Designing a nanobody against a DUF3299 domain-containing protein

The target is a DUF3299 domain-containing protein from Bacteroidota: MRRLLFILFLSIAIPGSAQTKITWTTLQDVRFTEKYSEEEEANFFFPHFGSKVQALEGKEVYLKGYILALDPIDNYYLLSKSPMASCFFCGMGGPETVVELKLVPGSAVFEMDEVATIKGRLKLNDHDIYQCNYILEEAVPYKP

The starting nanobody, numbered sequentially along its chain, is: EVQLVESGGGLVQAGGSLRLSCVASGIDIKRLMLAWYRQPPGNERDWVATIVGGATNYADSVKGRFTVSRDNAKNTLYLQMNSLEPEDTATYYCWDWQLRIWGQGTLVTVSS

The two are predicted to dock like this:
Amino acid sequence: MRRLLFILFLSIAIPGSAQTKITWTTLQDVRFTEKYSEEEEANFFFPHFGSKVQALEGKEVYLKGYILALDPIDNYYLLSKSPMASCFFCGMGGPETVVELKLVPGSAVFEMDEVATIKGRLKLNDHDIYQCNYILEEAVPYKP
Amino acid sequence: EVQLVESGGGLVQAGGSLRLSCVASGIDIKRLMLAWYRQPPGNERDWVATIVGGATNYADSVKGRFTVSRDNAKNTLYLQMNSLEPEDTATYYCWDWQLRIWGQGTLVTVSS
């Protein structure tokens, strides 16, 4: 924990909501087990989120990483610990190394592998296999 | 219920070309994060190519010779393989990283 400068009243609806910096090390606070889905006839990774990331759920955070532009036309982007060539989808790292971005419409257009800091509300997903385990909702580019 | 089925393998002379297909069923392919892998006889599976959104990435051994593409209307992932070499002989699999499923594989044999 770096400098404890602040933030106790994030629930206050006053402008200047506190944003917590998180890192890819922060997101390592998760363990995975494989579960078989009879519906999908496949195994999938089920996340067991640790207490540190659970305490962050619902809070406004920011994270720096590499943009993966999955479908820019439909505003579908991920934030990755690593560039595309060495990311999760090239068989490197685990599911905790990517974050799904629910970008505010019109807030940005990104290119693949662009380095960006993204601010959003952290959501932990342990039930929808079609989304990442970590999601930033109402996500926007951010300059800390 | 989700299945990946590869096809298009066969015997080809060195320098030749093949196009492999991987048809997804039970889900829209644009919801999947697909890659091609290959397993040479008696060896481990090796990553070949990935398509994520409109971006592609390739293993160094195939870069410039292979092209991965996707046709969402046909729910199909393709691998165009050109300038084939005997070292490209392998069973080729498509893989979905999201559901962690493999297809059945399609055999490519490149003769000298």

All structures and binding effects described here are computed rather than measured.

The first step is Ala55→Pro/Trp97→Phe in the nanobody. Ala55 in CDR2 rests against the target's Met112, and Trp97 in CDR3 against its Phe88 and Phe89. The variant is predicted to bind more weakly. It cannot be placed reliably on the target, so there are no new contacts to read. Proline may constrain the loop and phenylalanine offers less aromatic surface, but their effects cannot be separated.

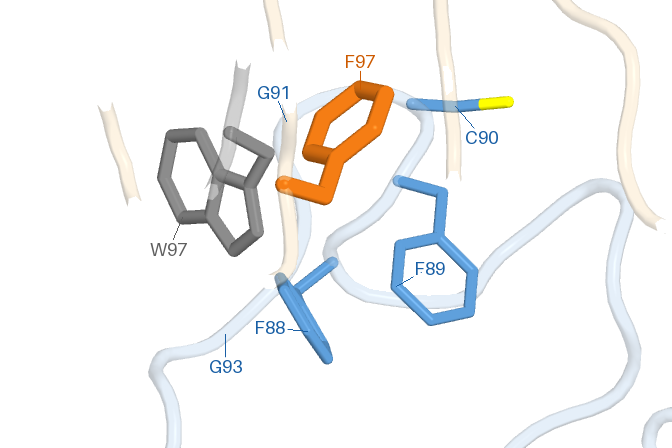
Trp97→Phe near target Phe88 and Phe89, with the old side chain gray, the new one orange and target residues blue. Only one of the repeated predictions is pictured each time, with dashes for its possible hydrogen bonds; the discussion ignores those that don't recur across predictions.

Back on the starting design, Asn57→Trp replaces a CDR2 residue that touches target Met84 and Ala85 and hydrogen-bonds to the Ala85 backbone. This ranks worse, again with an uncertain binding position. A bulky indole may be unable to reproduce the small amide's bond.

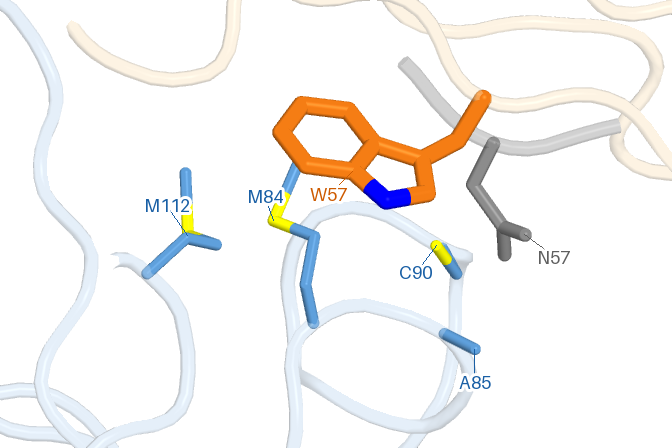
Asn57→Trp beside target Met84 and Ala85.

Met33→Ile changes a CDR1 side chain lying against the target's Leu70 and Phe89. The modelled interaction gets stronger, and Ile33 is carried forward. It keeps both partners, while the nanobody's Gln98 leaves target Tyr130 and hydrogen-bonds to target Tyr76. A stiffer, branched side chain may cover this hydrophobic patch at a lower cost in flexibility.

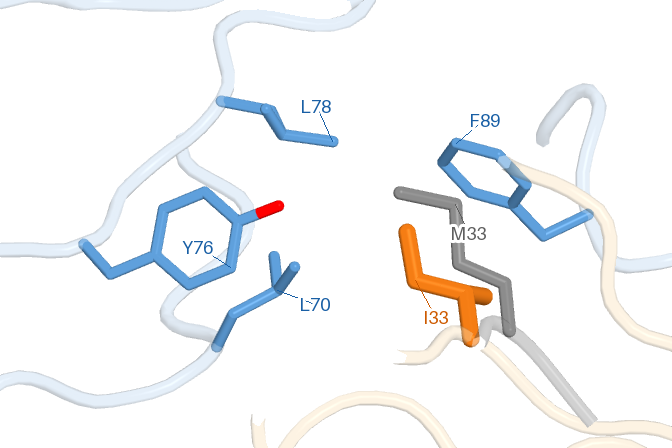
Met33→Ile with target Leu70, Tyr76, Leu78 and Phe89.

Next comes Thr50→Ile/Trp97→Tyr. In the best design so far, both nanobody residues hydrogen-bond to the backbone of target Phe89. Thr50 in CDR2 also contacts target Phe89 and Cys90, and Trp97 meets target Phe88 and Phe89. The pair is predicted to weaken binding and is dropped. Both new residues touch Phe89, and Tyr97 keeps its backbone bond, but the bond from position 50 goes, along with their contacts to Cys90 and Phe88. Either replacement could be responsible.

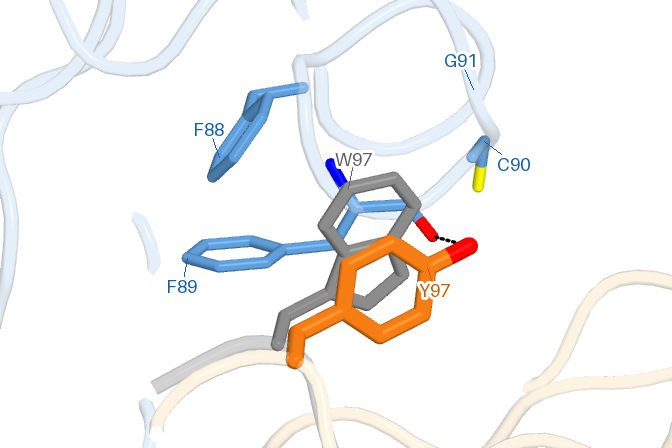
Trp97→Tyr alongside target Phe88, Phe89, Cys90 and Gly91.

Val52→Ala shortens a CDR2 side chain that sits among target Leu70, Met84 and Met112. The result is expected to be a weaker binder, so valine stays. Alanine reaches only Met84, and the hydrogen bonds from the nanobody's Trp97 and Gln98 disappear. In this background, the lost hydrophobic contact may also loosen the seating of CDR3.

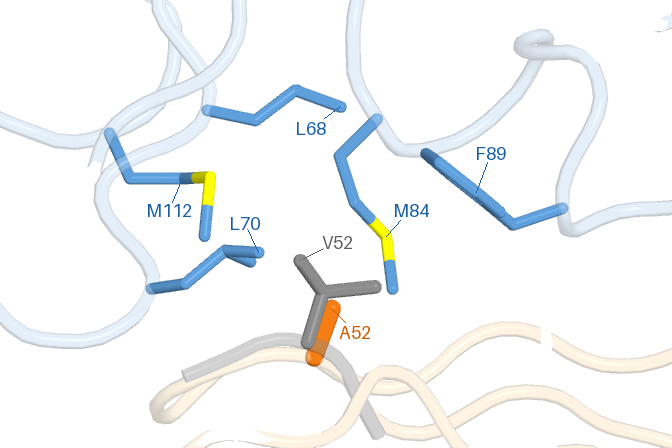
Val52→Ala among target Leu70, Met84 and Met112.

In CDR3, Gln98→Leu replaces the amide that hydrogen-bonds to target Tyr76. This variant is predicted to bind more tightly and becomes the best design so far. Leu98 only grazes target Leu70, Tyr76, Leu78 and Cys132. Elsewhere, the nanobody's Glu1 and the backbone of its Val2 engage target Glu40, and its Lys30 meets target Asp71. Meanwhile Ile33 loses target Leu70, and Thr50 loses its bond to target Phe89 and its contact with target Cys90. Leucine plausibly suits these largely nonpolar surroundings, though the benefit may lie in the wider rearrangement.

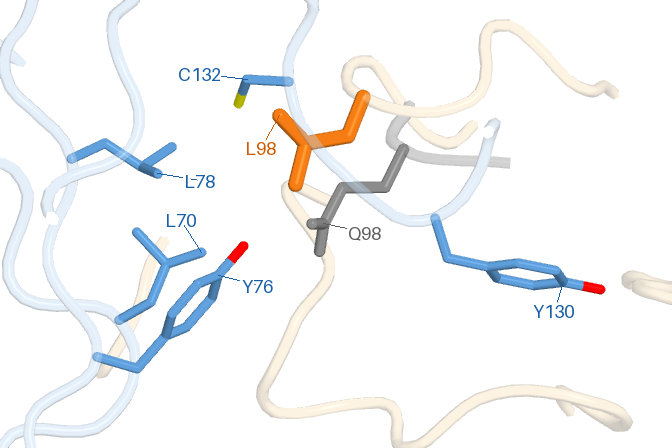
Gln98→Leu with target Leu70, Tyr76, Leu78 and Cys132.

Val52→Ile/Leu98→Gln enlarges the CDR2 side chain facing target Leu70, Met84 and Met112, and restores glutamine in place of the lightly engaged CDR3 leucine. The combination ranks worse and is set aside. Ile52 adds target Phe89 to its partners and Gln98 regains its bond to target Tyr76, but the nanobody shifts and its N-terminus loses target Glu40 and Tyr130. Undoing the previous replacement may be enough to explain this, so the step says little about isoleucine itself.

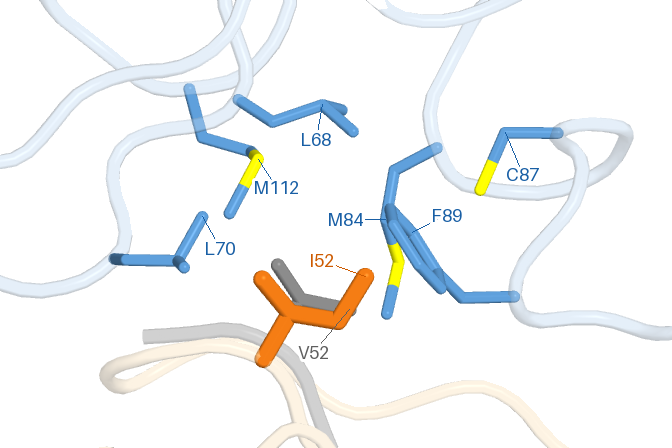
Val52→Ile near target Leu70, Met84, Phe89 and Met112.

The following step is Arg31→Asn/Leu98→Met. Arg31 in CDR1 leans on target Tyr76 and forms a salt bridge with target Glu100, while Leu98 brushes the patch around target Leu78. The modelled interaction gets weaker, and neither replacement is kept. Asn31 finds no lasting partner, and Met98 only skims target Tyr76, Ile129 and Tyr130. The nanobody shifts, losing contacts with target Glu40 and Asp71. Removing a positive charge beside acidic residues is a plausible cost, although methionine may contribute too.

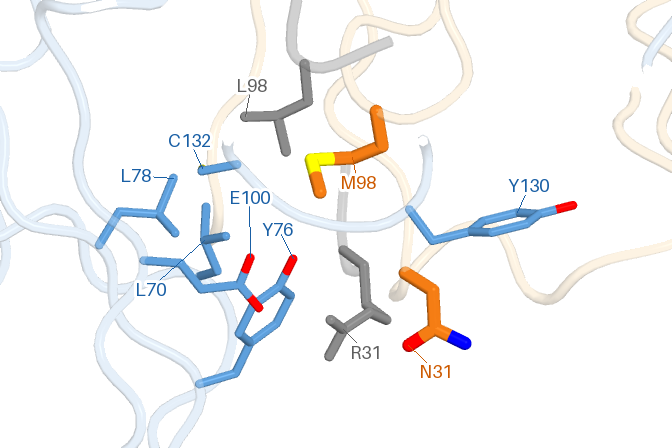
Arg31→Asn/Leu98→Met with target Tyr76, Leu78, Glu100 and Tyr130.

Val52→Ser puts a small hydroxyl-bearing residue where the nanobody's valine meets target Leu70, Met84 and Met112. It is predicted to bind far more weakly and is discarded. Serine keeps only Met84, and the salt bridge from Arg31 to target Glu100 is lost. A hydroxyl among nonpolar side chains probably gives up water without finding a hydrogen-bond partner in return.

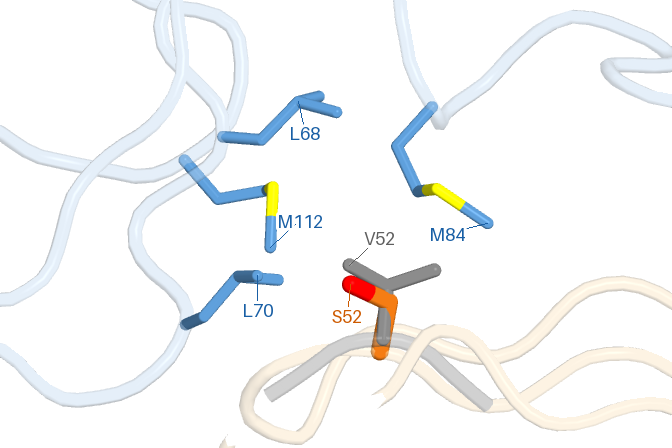
Val52→Ser among target Leu68, Leu70, Met84 and Met112.

Leu98→Thr/Arg100→Met alters CDR3. Leu98 lightly touches the target's Leu78 patch, while the nanobody's Arg100 hydrogen-bonds to the backbone of target Gly93 and lies along target Gly94 and Pro95. This is expected to be a weaker binder, and the best design so far stands. Thr98 makes no consistent contact, Met100 lies against target Phe45 instead, and the nanobody's Ile101 loses target Phe44. The missing backbone bond and the reduced nonpolar surface at position 98 are both possible causes.

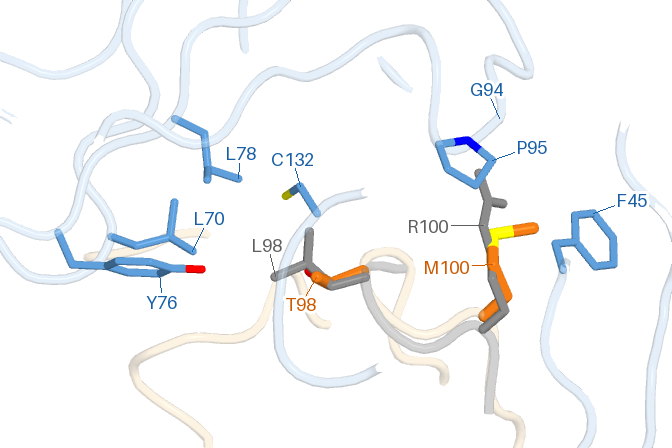
Leu98→Thr/Arg100→Met near target Phe45, Leu78, Gly94 and Pro95.

Asp28→Ser/Val52→Ala changes a CDR1 aspartate with no stable target partner, together with the valine facing target Leu70, Met84 and Met112. The pair is predicted to strengthen binding, and both replacements are carried forward. Ser28 also lacks a stable partner, and Ala52 touches only Met84. The nanobody's Ile33 regains target Leu70 and its framework Tyr37 bonds to the backbone of target Gly91, while Arg31 loses its bridge to target Glu100 and Trp97 leaves target Phe88.

Alanine at position 52 ranked worse earlier, when the nanobody still had Asp28 and Gln98, so context appears to matter. Removing a negative charge may help near an acidic target surface, or Leu98 may seat the nanobody in a way that accommodates alanine. The contacts do not settle which.

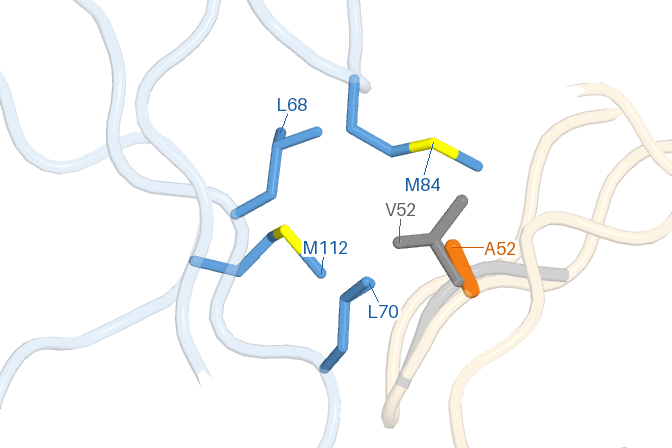
Val52→Ala with target Leu68, Leu70, Met84 and Met112.

Thr50→Val exchanges a hydroxyl for a methyl on a CDR2 residue that now simply rests on target Met84. Predicted binding is essentially unchanged, and threonine stays. Valine makes the same contact, which suggests that the hydroxyl matters little once it no longer bonds to the target.

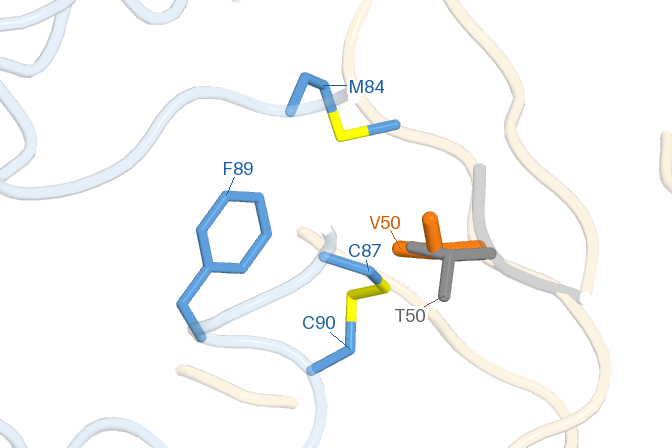
Thr50→Val beside target Met84, Cys87, Phe89 and Cys90.

Ala52→Met lengthens the CDR2 side chain whose only partner is target Met84. The modelled interaction gets much weaker, so alanine is retained. Methionine reaches target Leu68, Leu70, Met84, Phe89 and Met112, but the nanobody moves. Its Thr50 recovers target Phe89 and Cys90, while its Lys30, Tyr37 and Trp47 lose target Asp71, Gly91 and Cys87, respectively. The long side chain probably gains local contact at the expense of the overall fit.

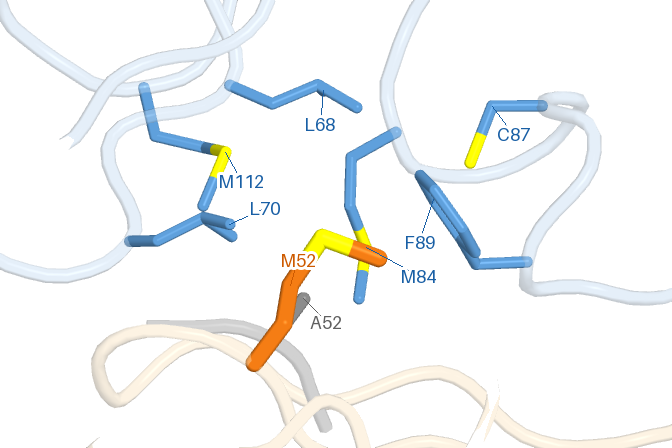
Ala52→Met among target Leu68, Leu70, Met84, Phe89 and Met112.

Asn57→Lys revisits the CDR2 residue bonded to the backbone of target Ala85. The variant ranks about the same and is not adopted. Lysine preserves that bond and lies along target Ala85, Ser86 and Cys87, while Trp97 picks up target Gly93. Set beside the tryptophan result, this suggests that the backbone bond counts for more here than added surface.

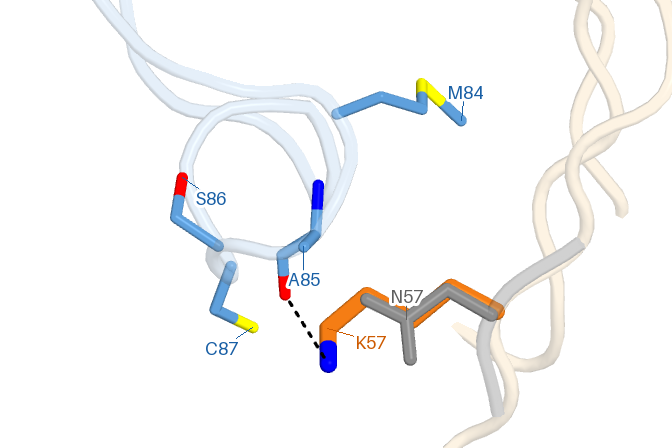
Asn57→Lys alongside target Ala85, Ser86 and Cys87.

Gly26→His/Ala52→Gly adds a side chain in CDR1, where glycine just brushes target Tyr130, and removes the CDR2 methyl that touches target Met84. The modelled interaction holds roughly level, and neither replacement is kept. His26 still makes only glancing contact with Tyr130, as Gly52 does with target Leu70, Met84 and Met112. Both may be tolerated, or their effects may cancel.

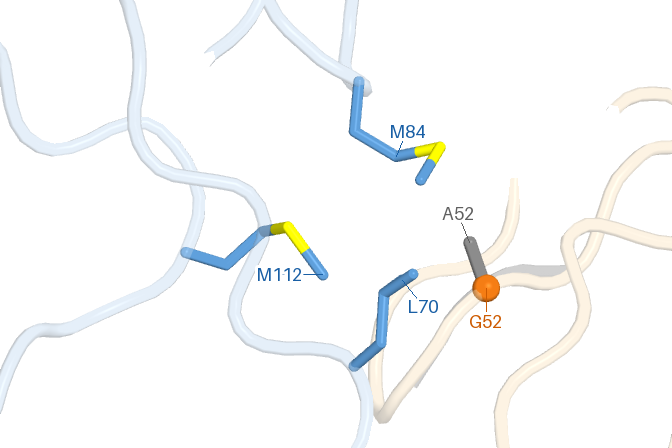
Ala52→Gly near target Leu70, Met84 and Met112.

The best design overall carries Asp28→Ser/Met33→Ile/Val52→Ala/Gln98→Leu. It ranks far better than the starting nanobody, and its interface is predicted with confidence. Its sequence is: EVQLVESGGGLVQAGGSLRLSCVASGISIKRLILAWYRQPPGNERDWVATIAGGATNYADSVKGRFTVSRDNAKNTLYLQMNSLEPEDTATYYCWDWLLRIWGQGTLVTVSS

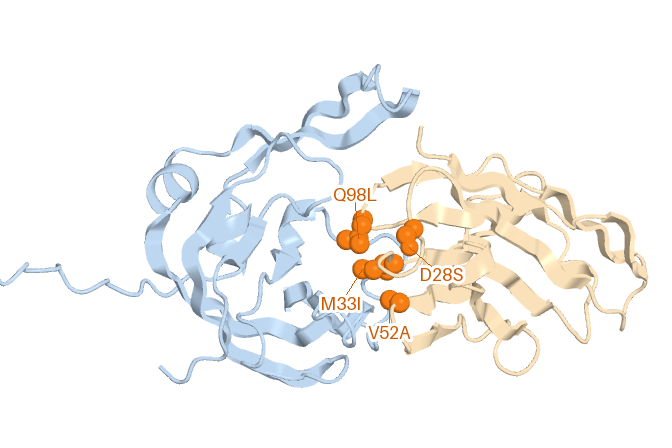
The whole final complex, with the target pale blue, the nanobody pale orange and side chains that differ from the start as orange spheres.

Against this target, the predictions favor a hydrophobic center. The nanobody's branched Ile33 covers target Leu70 and Phe89, its Leu98 rests on target Leu78, and its large aromatic Trp97 meets target Phe89, Gly94 and Val98. Ile33 and Leu98 have the clearest support, since each ranks better as a single replacement.

Around that center, they favor hydrogen bonds to the target's backbone, from the nanobody's Tyr37 to Cys90 and Gly91, from its Asn57 (or lysine) to Ala85, and from its Arg100 to Gly93. Positive charge appears to suit CDR1, where Lys30 pairs with target Asp71 and Asp74, and Arg31 with Asp71. Variants replacing the nanobody's Arg31, Trp97 or Arg100 all rank worse, though each carries a second change.

Facing target Met84, the predictions favor compact CDR2 residues: threonine or valine at position 50, and a small nonpolar residue at 52, with the choice between valine and alanine depending on the rest of the design. They argue against tryptophan at 57, and most strongly against polar serine or long methionine at 52, even though methionine touches more of the target.